Mutating a minibinder against a bacterial dehydratase

The target is a dehydratase from Bacteria, possibly a single domain of it.

Target sequence: MNHAPDFDRIQVGDALPAFETPPLSRLSLALYCGASGDHNPIHVDTDFAKAAGLSDVIAHGMLSMAWLGRVLTDWAPPSALREFGVRFSAVTHVGDRITCSSQVLEKFERAGEHCVRLALTATDQRHQVKLTGDAVIALSGPVAGASHAV

Starting binder sequence: GDDEPDELVRVKFTVDGDSGEAIVLINRDRAAGAENFHELLEELFAEDGDARDFINAHLDPRLDPSRPDAVDSDVRIIVEPLTPEEAAAARAR

The predicted pose of the binder on its target:
């Protein structure tokens, strides 16, 4: 499974397979702290978080962005990524379950590549939007008439 | 073969208008799957990578809800292939 999906089979409005996280645990945040190099104590030190006025530690922004991006890489090779943009609109808390979903917004050609733009959304178990975004994926597939065109 | 060379790309990144760029090595033939995006993010935001350091330094303070000036933040990543000349220069390092 080493190739991007077939561009000609994709339609605007298609939804990619969703990705759902397990409930966010403090263990996951501690492991991500080490793996990512984001050592902000707000993510791992409950005493620090409480002193800052929070009820508990909170997820790294980059971790939640990575969950959203998993919808893309479950679908296409990472090397197909051209753009990935997100807007963070709400904090992800310990215990949240995040559903990441997407929909094809447009198909287009750019720089000799077949591309799709996807709308991306991450929501929690209460339907609160955590992230919105979009991505551009370059897909390989037959360019209509390219081998016969000049 | 499975031994395709890794691809060097330029990654441009912004956080709310603050921007930077880095050259990143991406495995061209990495299969799609549950683990692959975490690896891509780690390469784009590598432990010693300018992109990860830039984004972490700018993003966490803006998303910290305990701060009175916390705001929603936008992050955007643009991945561009290098020209042959740029790729050759980067590989020489």
């Amino acid at each position: 499974m080493n190739h991007a999906p077939d561009f000609d089979r994709i339609q605007v409005g298609d939804a990619l397979p969703a990705f759902e996280t397990p409930p966010l645990s403090r263990l996951s945040l501690a492991l991500y702290c080490g793996a990512s190099g984001d050592h902000n104590p707000i993510h791992v030190d409950t005493d620090f978080a409480k002193a800052a006025g929070l009820s508990d530690v909170i997820a790294h922004g980059m971790l939640s962005m990575a969950w959203l991006g998993r919808v893309l890489t479950d679908w296409a090779p990472p090397s197909a990524l051209r753009e990935f943009g997100v807007r963070f609109s709400a904090v992800t808390h310990v215990g949240d379950r995040i559903t990441c979903s997407s929909q094809v917004l447009e198909k287009f050609e750019r720089a000799g590549e077949h591309c799709v733009r996807l709308a991306l959304t991450a929501t929690d178990q209460r339907h609160q939007v955590k992230l919105t975004g979009d991505a551009v994926i370059a897909l390989s597939g037959p360019v209509a008439g390219a081998s016969h065109a000049v | 073969g499975d031994d395709e060379p890794d691809e060097l790309v330029r990654v441009k990144f912004t956080v709310d208008g603050d921007s930077g760029e880095a050259i990143v090595l991406i495995n061209r033939d990495r299969a799609a799957g549950a683990e692959n995006f975490h690896e891509l993010l780690e390469e784009l935001f590598a432990e010693d990578g300018d992109a990860r350091d830039f984004i972490n330094a700018h993003l966490d303070p803006r998303l910290d809800p305990s701060r009175p000036d916390a705001v929603d933040s936008d992050v955007r990543i643009i991945v561009e292939p290098l020209t042959p000349e740029e790729a050759a220069a980067a590989r020489a390092r």

Every structure and outcome described here is a computed prediction, and none comes from measurement.

1. How does the starting binder fare with N36V, D60N and L63W?

Result: The modelled interaction is about unchanged, so the starting design remains the current lead. Binder V36 rests against target P78, and W63 reaches target L54. N60 replaces a negative charge near target D38 with a hydrogen bond to it. These changes look favorable, but binder F37 and L59 give up some of their packing, which may offset them.

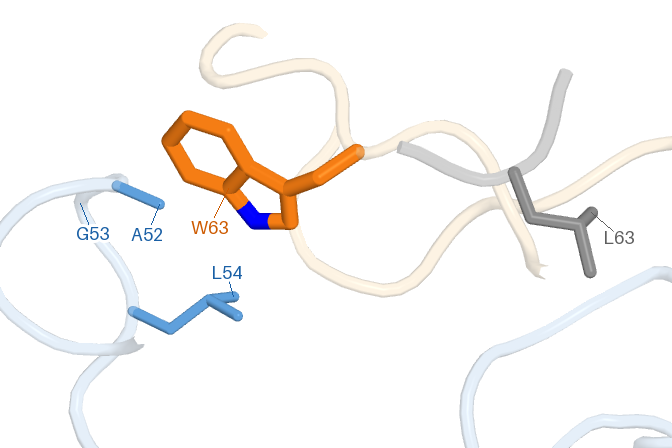
L63W near target A52, G53 and L54, with the old binder laid onto the new pose, the old side chain gray, the new one orange and target residues blue. Here and below, any dashes link polar atoms that lie close in one sampled model; the text follows the consensus of the predictions, so the two can differ.

2. What do G33Q, S73E and I78H do to the starting design?

Result: They give a predicted loss. Binder position 33 makes no lasting contact either way, E73 keeps the backbone hydrogen bond to target F88, and H78 lies against target E83 as isoleucine does. Nearby, binder R76 loses its salt bridge to target E83. That may contribute, but the mutated residues' own contacts do not explain the result.

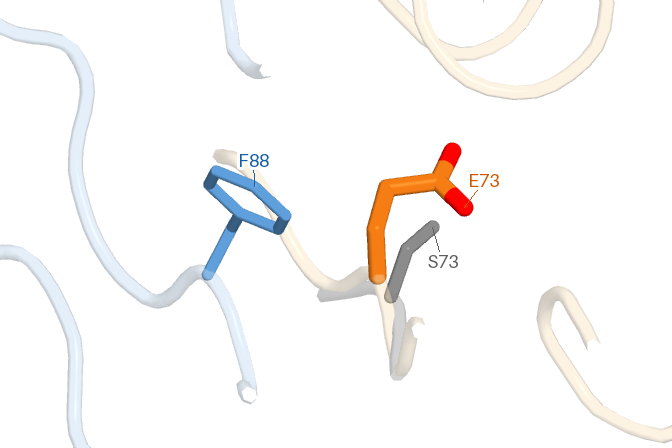
S73E beside target F88.

3. Do H38L and D74T make a better or a poorer predicted binder?

Result: A better one, and this mutant becomes the current lead. Binder H38, in the second helix, only grazes target A66, whereas L38 sits against both A66 and Y32 of the target. Leucine plausibly suits this methyl group and aromatic ring better than polar histidine does. In the binder's third strand, T74 still touches target R87 but cannot form aspartate's salt bridge. Neither mutation can be credited alone.

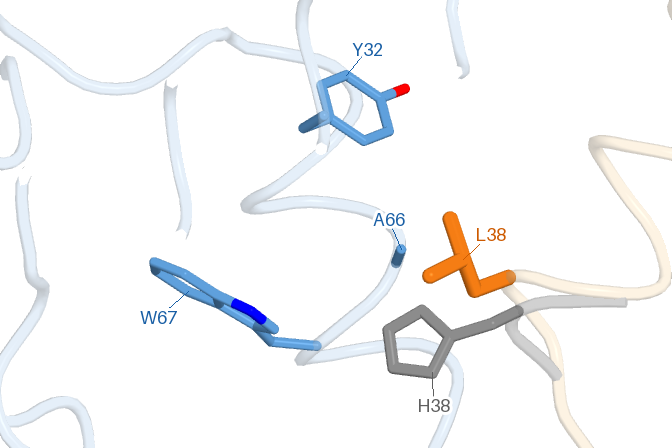
H38L with target Y32, A66 and W67.

4. With H38L and D74T carried forward, what follows from N56Q, P65V and D72F?

Result: The modelled interaction gets weaker. Binder Q56 only skims target D38, and V65 loses most of proline's contact with target L54 and I58. F72 gains a backbone hydrogen bond to target F88 and nonpolar contact with target F88 and V91, but forfeits the salt bridge to target R87. The new contacts apparently do not repay the lost ones.

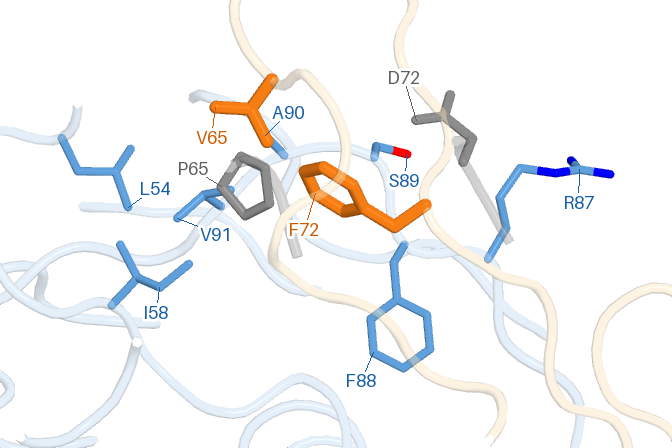
D72F and P65V among target L54, I58, R87, F88, S89, A90 and V91.

5. How does a mutant with L59Y, S73L and R76Y compare with the current lead?

Result: It is far inferior by the score. Binder R76 forms salt bridges with target E83 and D134; tyrosine hydrogen-bonds to the first but has no charge to complement either. Binder Y59 keeps target F88 and gives up target M62 for H60 and G61, while L73 adds contact with target F88. Lost charge pairing and disturbed hydrophobic packing are both plausible causes.

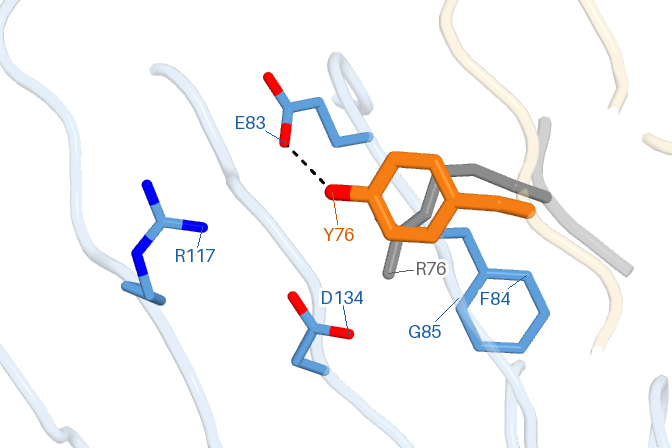
R76Y with target E83, F84, G85, R117 and D134.

6. What happens when D60N and L63F are combined with T74D?

Result: The mutant is a poorer predicted binder. Binder N60 hydrogen-bonds to target D38 and H43 but loses aspartate's bond to target N40. F63 meets target I42 and L54 in place of F88, and D74 restores the salt bridge to target R87. Removing a repulsion and adding a charge pair are not enough here, and the contacts point to no clear cause.

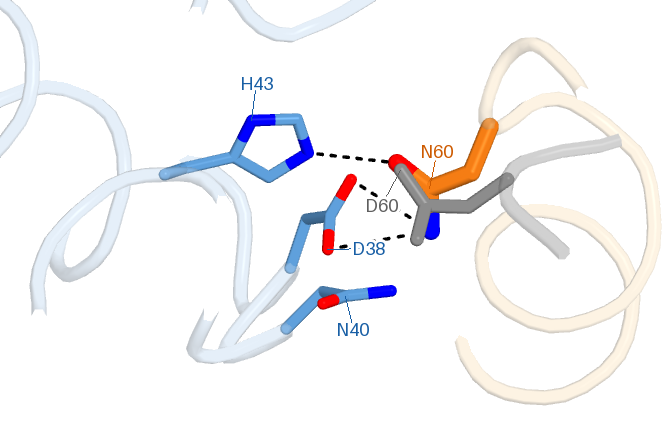
D60N with target D38, N40 and H43.

7. What is the effect of N56T, L59Y and V75W?

Result: There is a large predicted loss. Binder T56 drops away from target D38, and Y59 no longer lies against target M62 and F88. W75 keeps valine's contacts and adds target M62, but the binder changes its pose. Two bulkier rings may be more than this hydrophobic patch can accommodate.

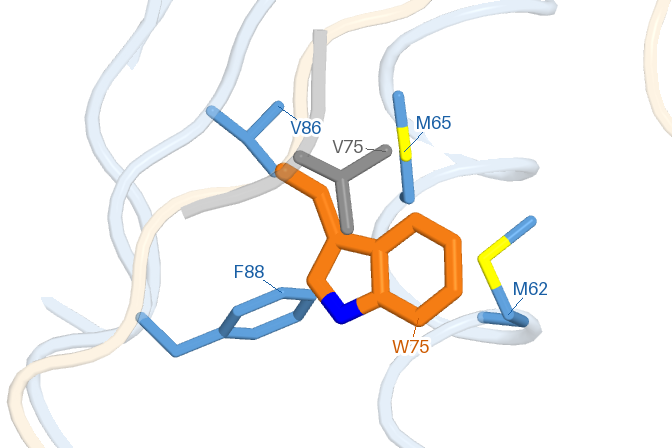
V75W with target M62, M65, V86 and F88.

8. Do D60R, P65M and T74F strengthen or weaken the modelled interaction?

Result: It gets weaker. Arginine might be expected to pair with target D38, but binder R60 bonds to the backbone of target S36, abandoning aspartate's hydrogen bonds to target N40 and H43. M65 makes only glancing contacts, while F74 spreads across target G85, V86 and R87. The binder moves, separating its L38 from target A66 and its I55 from target M62, which may account for the loss.

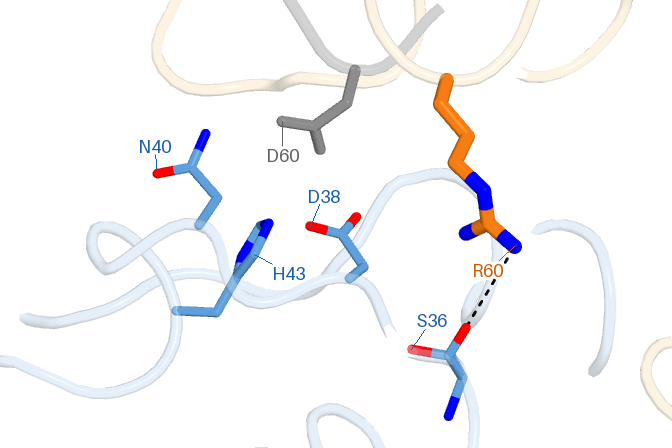
D60R with target S36, D38, N40 and H43.

9. How does the current lead respond to D29Y, E42M and L63H?

Result: With a predicted gain, making this mutant the current lead. Binder E42 has no stable partner, but M42 lies across target Y32, A35 and S36. A flexible, nonpolar side chain probably extends the patch that L38 already covers. Binder F45 and N56 also gain contacts with target S36. Neither Y29 nor H63 steadily touches the target, so M42 is the likeliest contributor, although it is not tested alone.

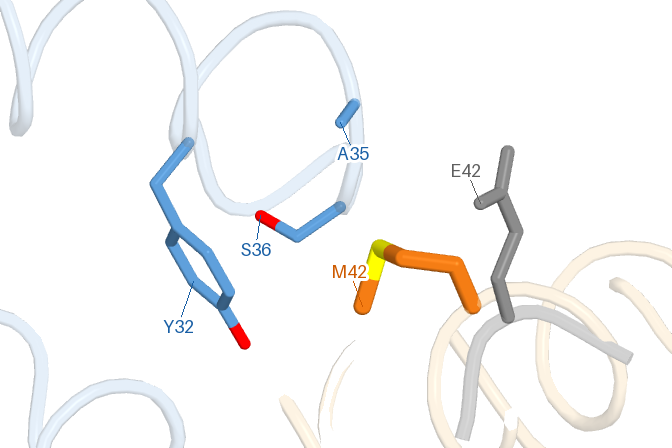
E42M with target Y32, A35 and S36.

10. The current lead now also carries D29Y, E42M and L63H. What do A31E, A32P and D72G do to it?

Result: The modelled interaction gets much weaker. The two binder alanines lightly touch target P78 and S79, and their replacements find no steady partner. G72 exchanges the salt bridge to target R87 for a backbone hydrogen bond to target F88. Proline lacks a backbone NH and may also distort the binder's first helix.

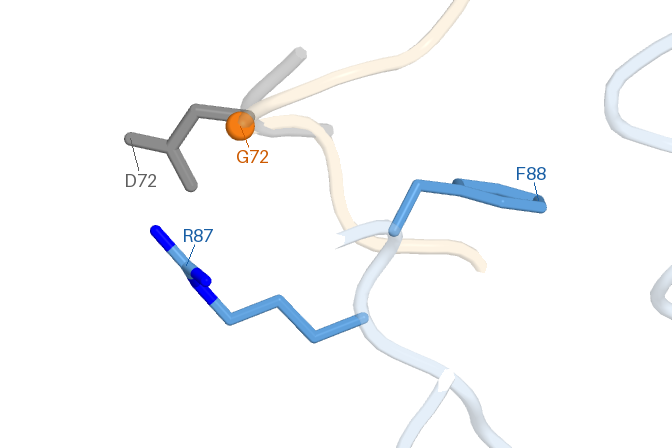
D72G beside target R87 and F88.

11. How does A31E fare when paired with N36S?

Result: This mutant is a far poorer predicted binder. Binder N36 rests against target R70, whereas the shorter serine merely brushes target T73. Binder E31 has only a faint contact with target M1. Losing target R70 may matter, but these modest changes do not fully explain so large an effect.

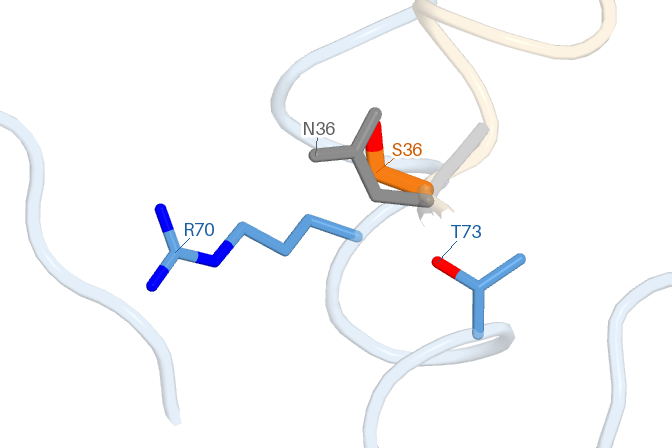
N36S with target R70 and T73.

12. What comes of combining A31E, A32P and E35Y?

Result: The mutant is inferior by the score. Binder E31 meets target M1, P32 settles against target W75, A76 and P77, and Y35 skims target T73 and P78. Farther away, binder D60 loses contact with target N40, and binder I78 with target E83. New contacts in one region may come at the expense of established ones elsewhere.

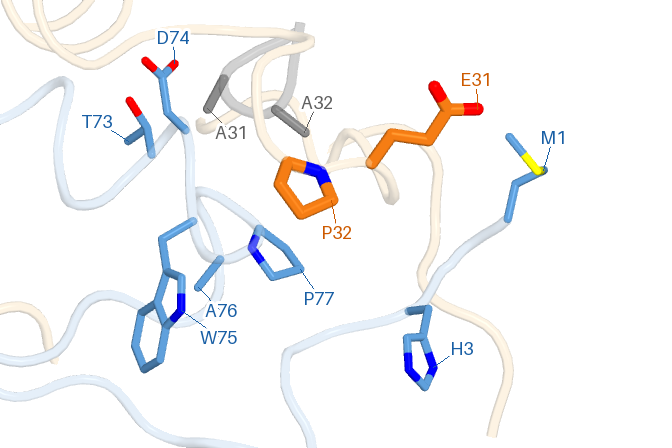
A32P and A31E near target M1, H3, T73, D74, W75, A76 and P77, with the old binder laid onto the new pose.

13. Do P68L, D69N and R76Y bring a predicted gain or loss?

Result: A large predicted loss. Binder position 68 moves from target L54 to A52, and N69 stays against target V91. Y76 still covers target G85, but the salt bridges to target E83 and D134 are gone. Together with mutant 5, this suggests that the acidic pair favors a positive partner, though other mutations accompany R76Y both times.

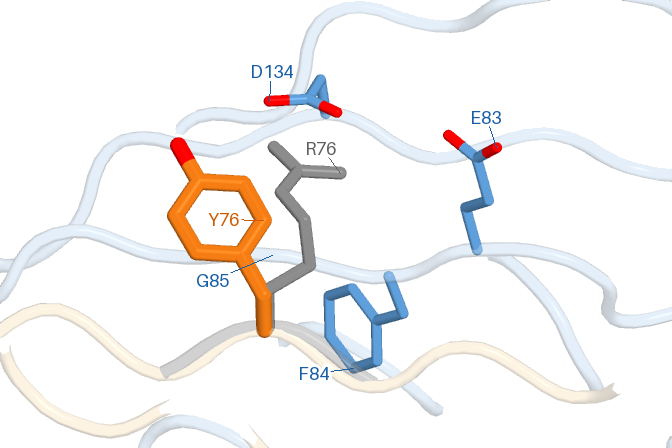
R76Y with target E83, F84, G85 and D134.

14. What do A31E and A32P do on their own?

Result: They make the modelled interaction much weaker. Binder E31 has no lasting contact, while P32 touches target A76 and G33 gains a backbone hydrogen bond to target T73. The contacts do not explain the loss; replacing two helix-favoring alanines may strain the binder itself. This pair is enough for a large loss without the D72G of mutant 10, and E35Y appears to soften it in mutant 12.

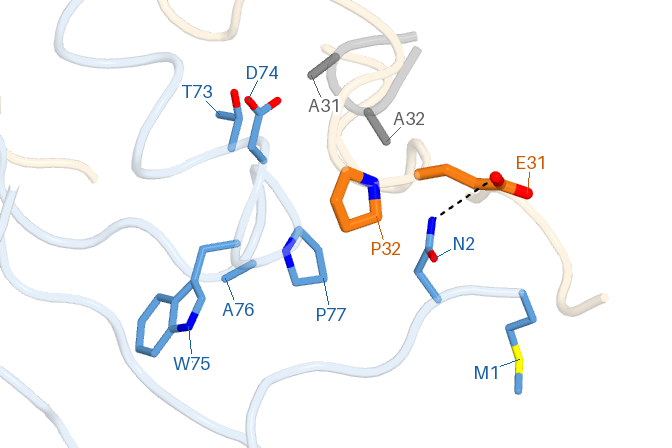
A32P and A31E near target M1, N2, T73, D74, W75, A76 and P77, with the old binder laid onto the new pose.

15. Where does a mutant with A34W, L38M and V75Q stand against the current lead?

Result: By the score, it is far inferior. Binder Q75 keeps the backbone hydrogen bond to target V86 and contact with target F88, but loses target M62 and M65. A polar amide is probably a poor match for those methionines. Binder M38 retains target A66, yet neither it nor M42 now lies against target Y32. Despite its size, binder W34 only grazes target P78, as alanine does.

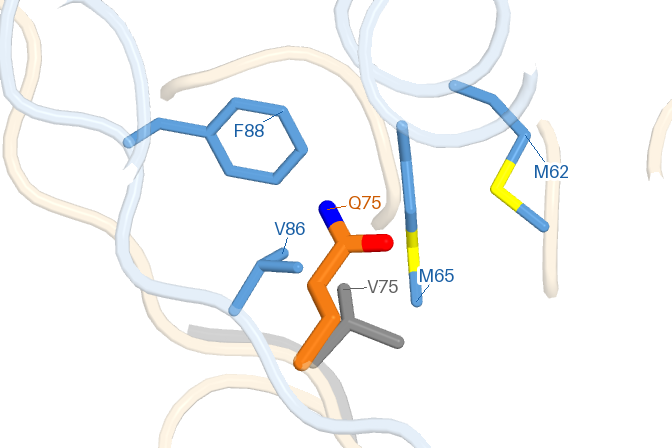
V75Q with target M62, M65, V86 and F88.

16. What is the outcome of M42A, A51P and I78T?

Result: The predicted loss is large. Binder A42 no longer reaches target Y32 and scarcely meets target A35 and S36, while F45 also loses target S36. T78 preserves the contact with target E83. Binder P51 has no steady target contact but could disturb the third helix, so the shortened side chain at position 42 need not be the only cause.

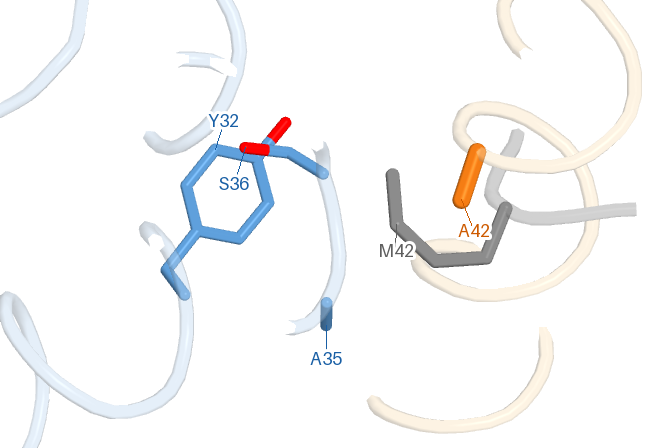
M42A with target Y32, A35 and S36.

17. How do M42W, P61Q and T74Y affect the current lead?

Result: They yield a much poorer predicted binder. Binder W42 hydrogen-bonds to target Y32 but loses target A35. Y74 extends over target G85, V86 and R87, and position 61 still has no stable partner. The binder is repositioned, breaking the hydrogen bonds from its F37 to target T73 and its N56 to target S36. As in mutants 7 and 8, added bulk may push it out of place.

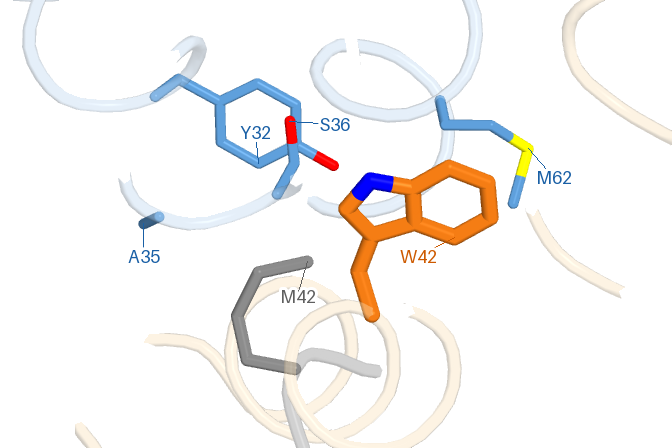
M42W with target Y32, A35, S36 and M62.

The best design overall is mutant 9, which carries D29Y, H38L, E42M, L63H and D74T and is a far better predicted binder than the starting design.

Final binder sequence: GDDEPDELVRVKFTVDGDSGEAIVLINRYRAAGAENFLELLMELFAEDGDARDFINAHLDPRHDPSRPDAVDSTVRIIVEPLTPEEAAAARAR

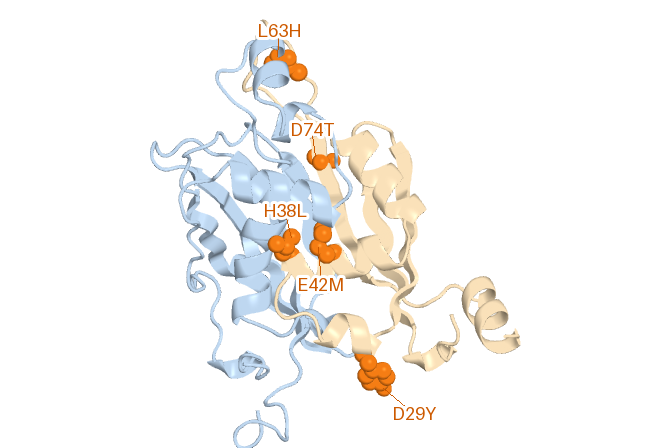
The whole final complex, with the target pale blue, the binder pale orange and side chains that differ from the start as orange spheres.

The predictions favor a binder that pairs a strand with the target and covers the adjoining hydrophobic surface. Binder S73, V75, I77 and V79 make backbone hydrogen bonds with target F88, V86, F84 and R82, respectively. Aliphatic side chains at binder positions 41, 55, 59, 75 and 77 cover the patch formed by target M62, M65 and F88, while aromatic F37 lies against target A66, G69, L81 and F84. Both predicted gains include a medium-sized nonpolar residue that reaches target Y32: leucine at binder position 38 and methionine at 42.

Among polar contacts, the predictions favor keeping binder R76 opposite target E83 and D134, and binder N56 beside target S36 and D38. Binder D72 pairs with target R87, whereas a salt bridge from position 74 appears dispensable. No mutant that replaces binder D60 brings a gain, despite the like charge on target D38.

The changes to avoid, judged from combined mutations, are large aromatic rings at binder positions 42, 59, 74 and 75, alanine at 42, a polar side chain at 75, loss of the positive charge at 76, and glutamate and proline in place of the helical alanines at 31 and 32.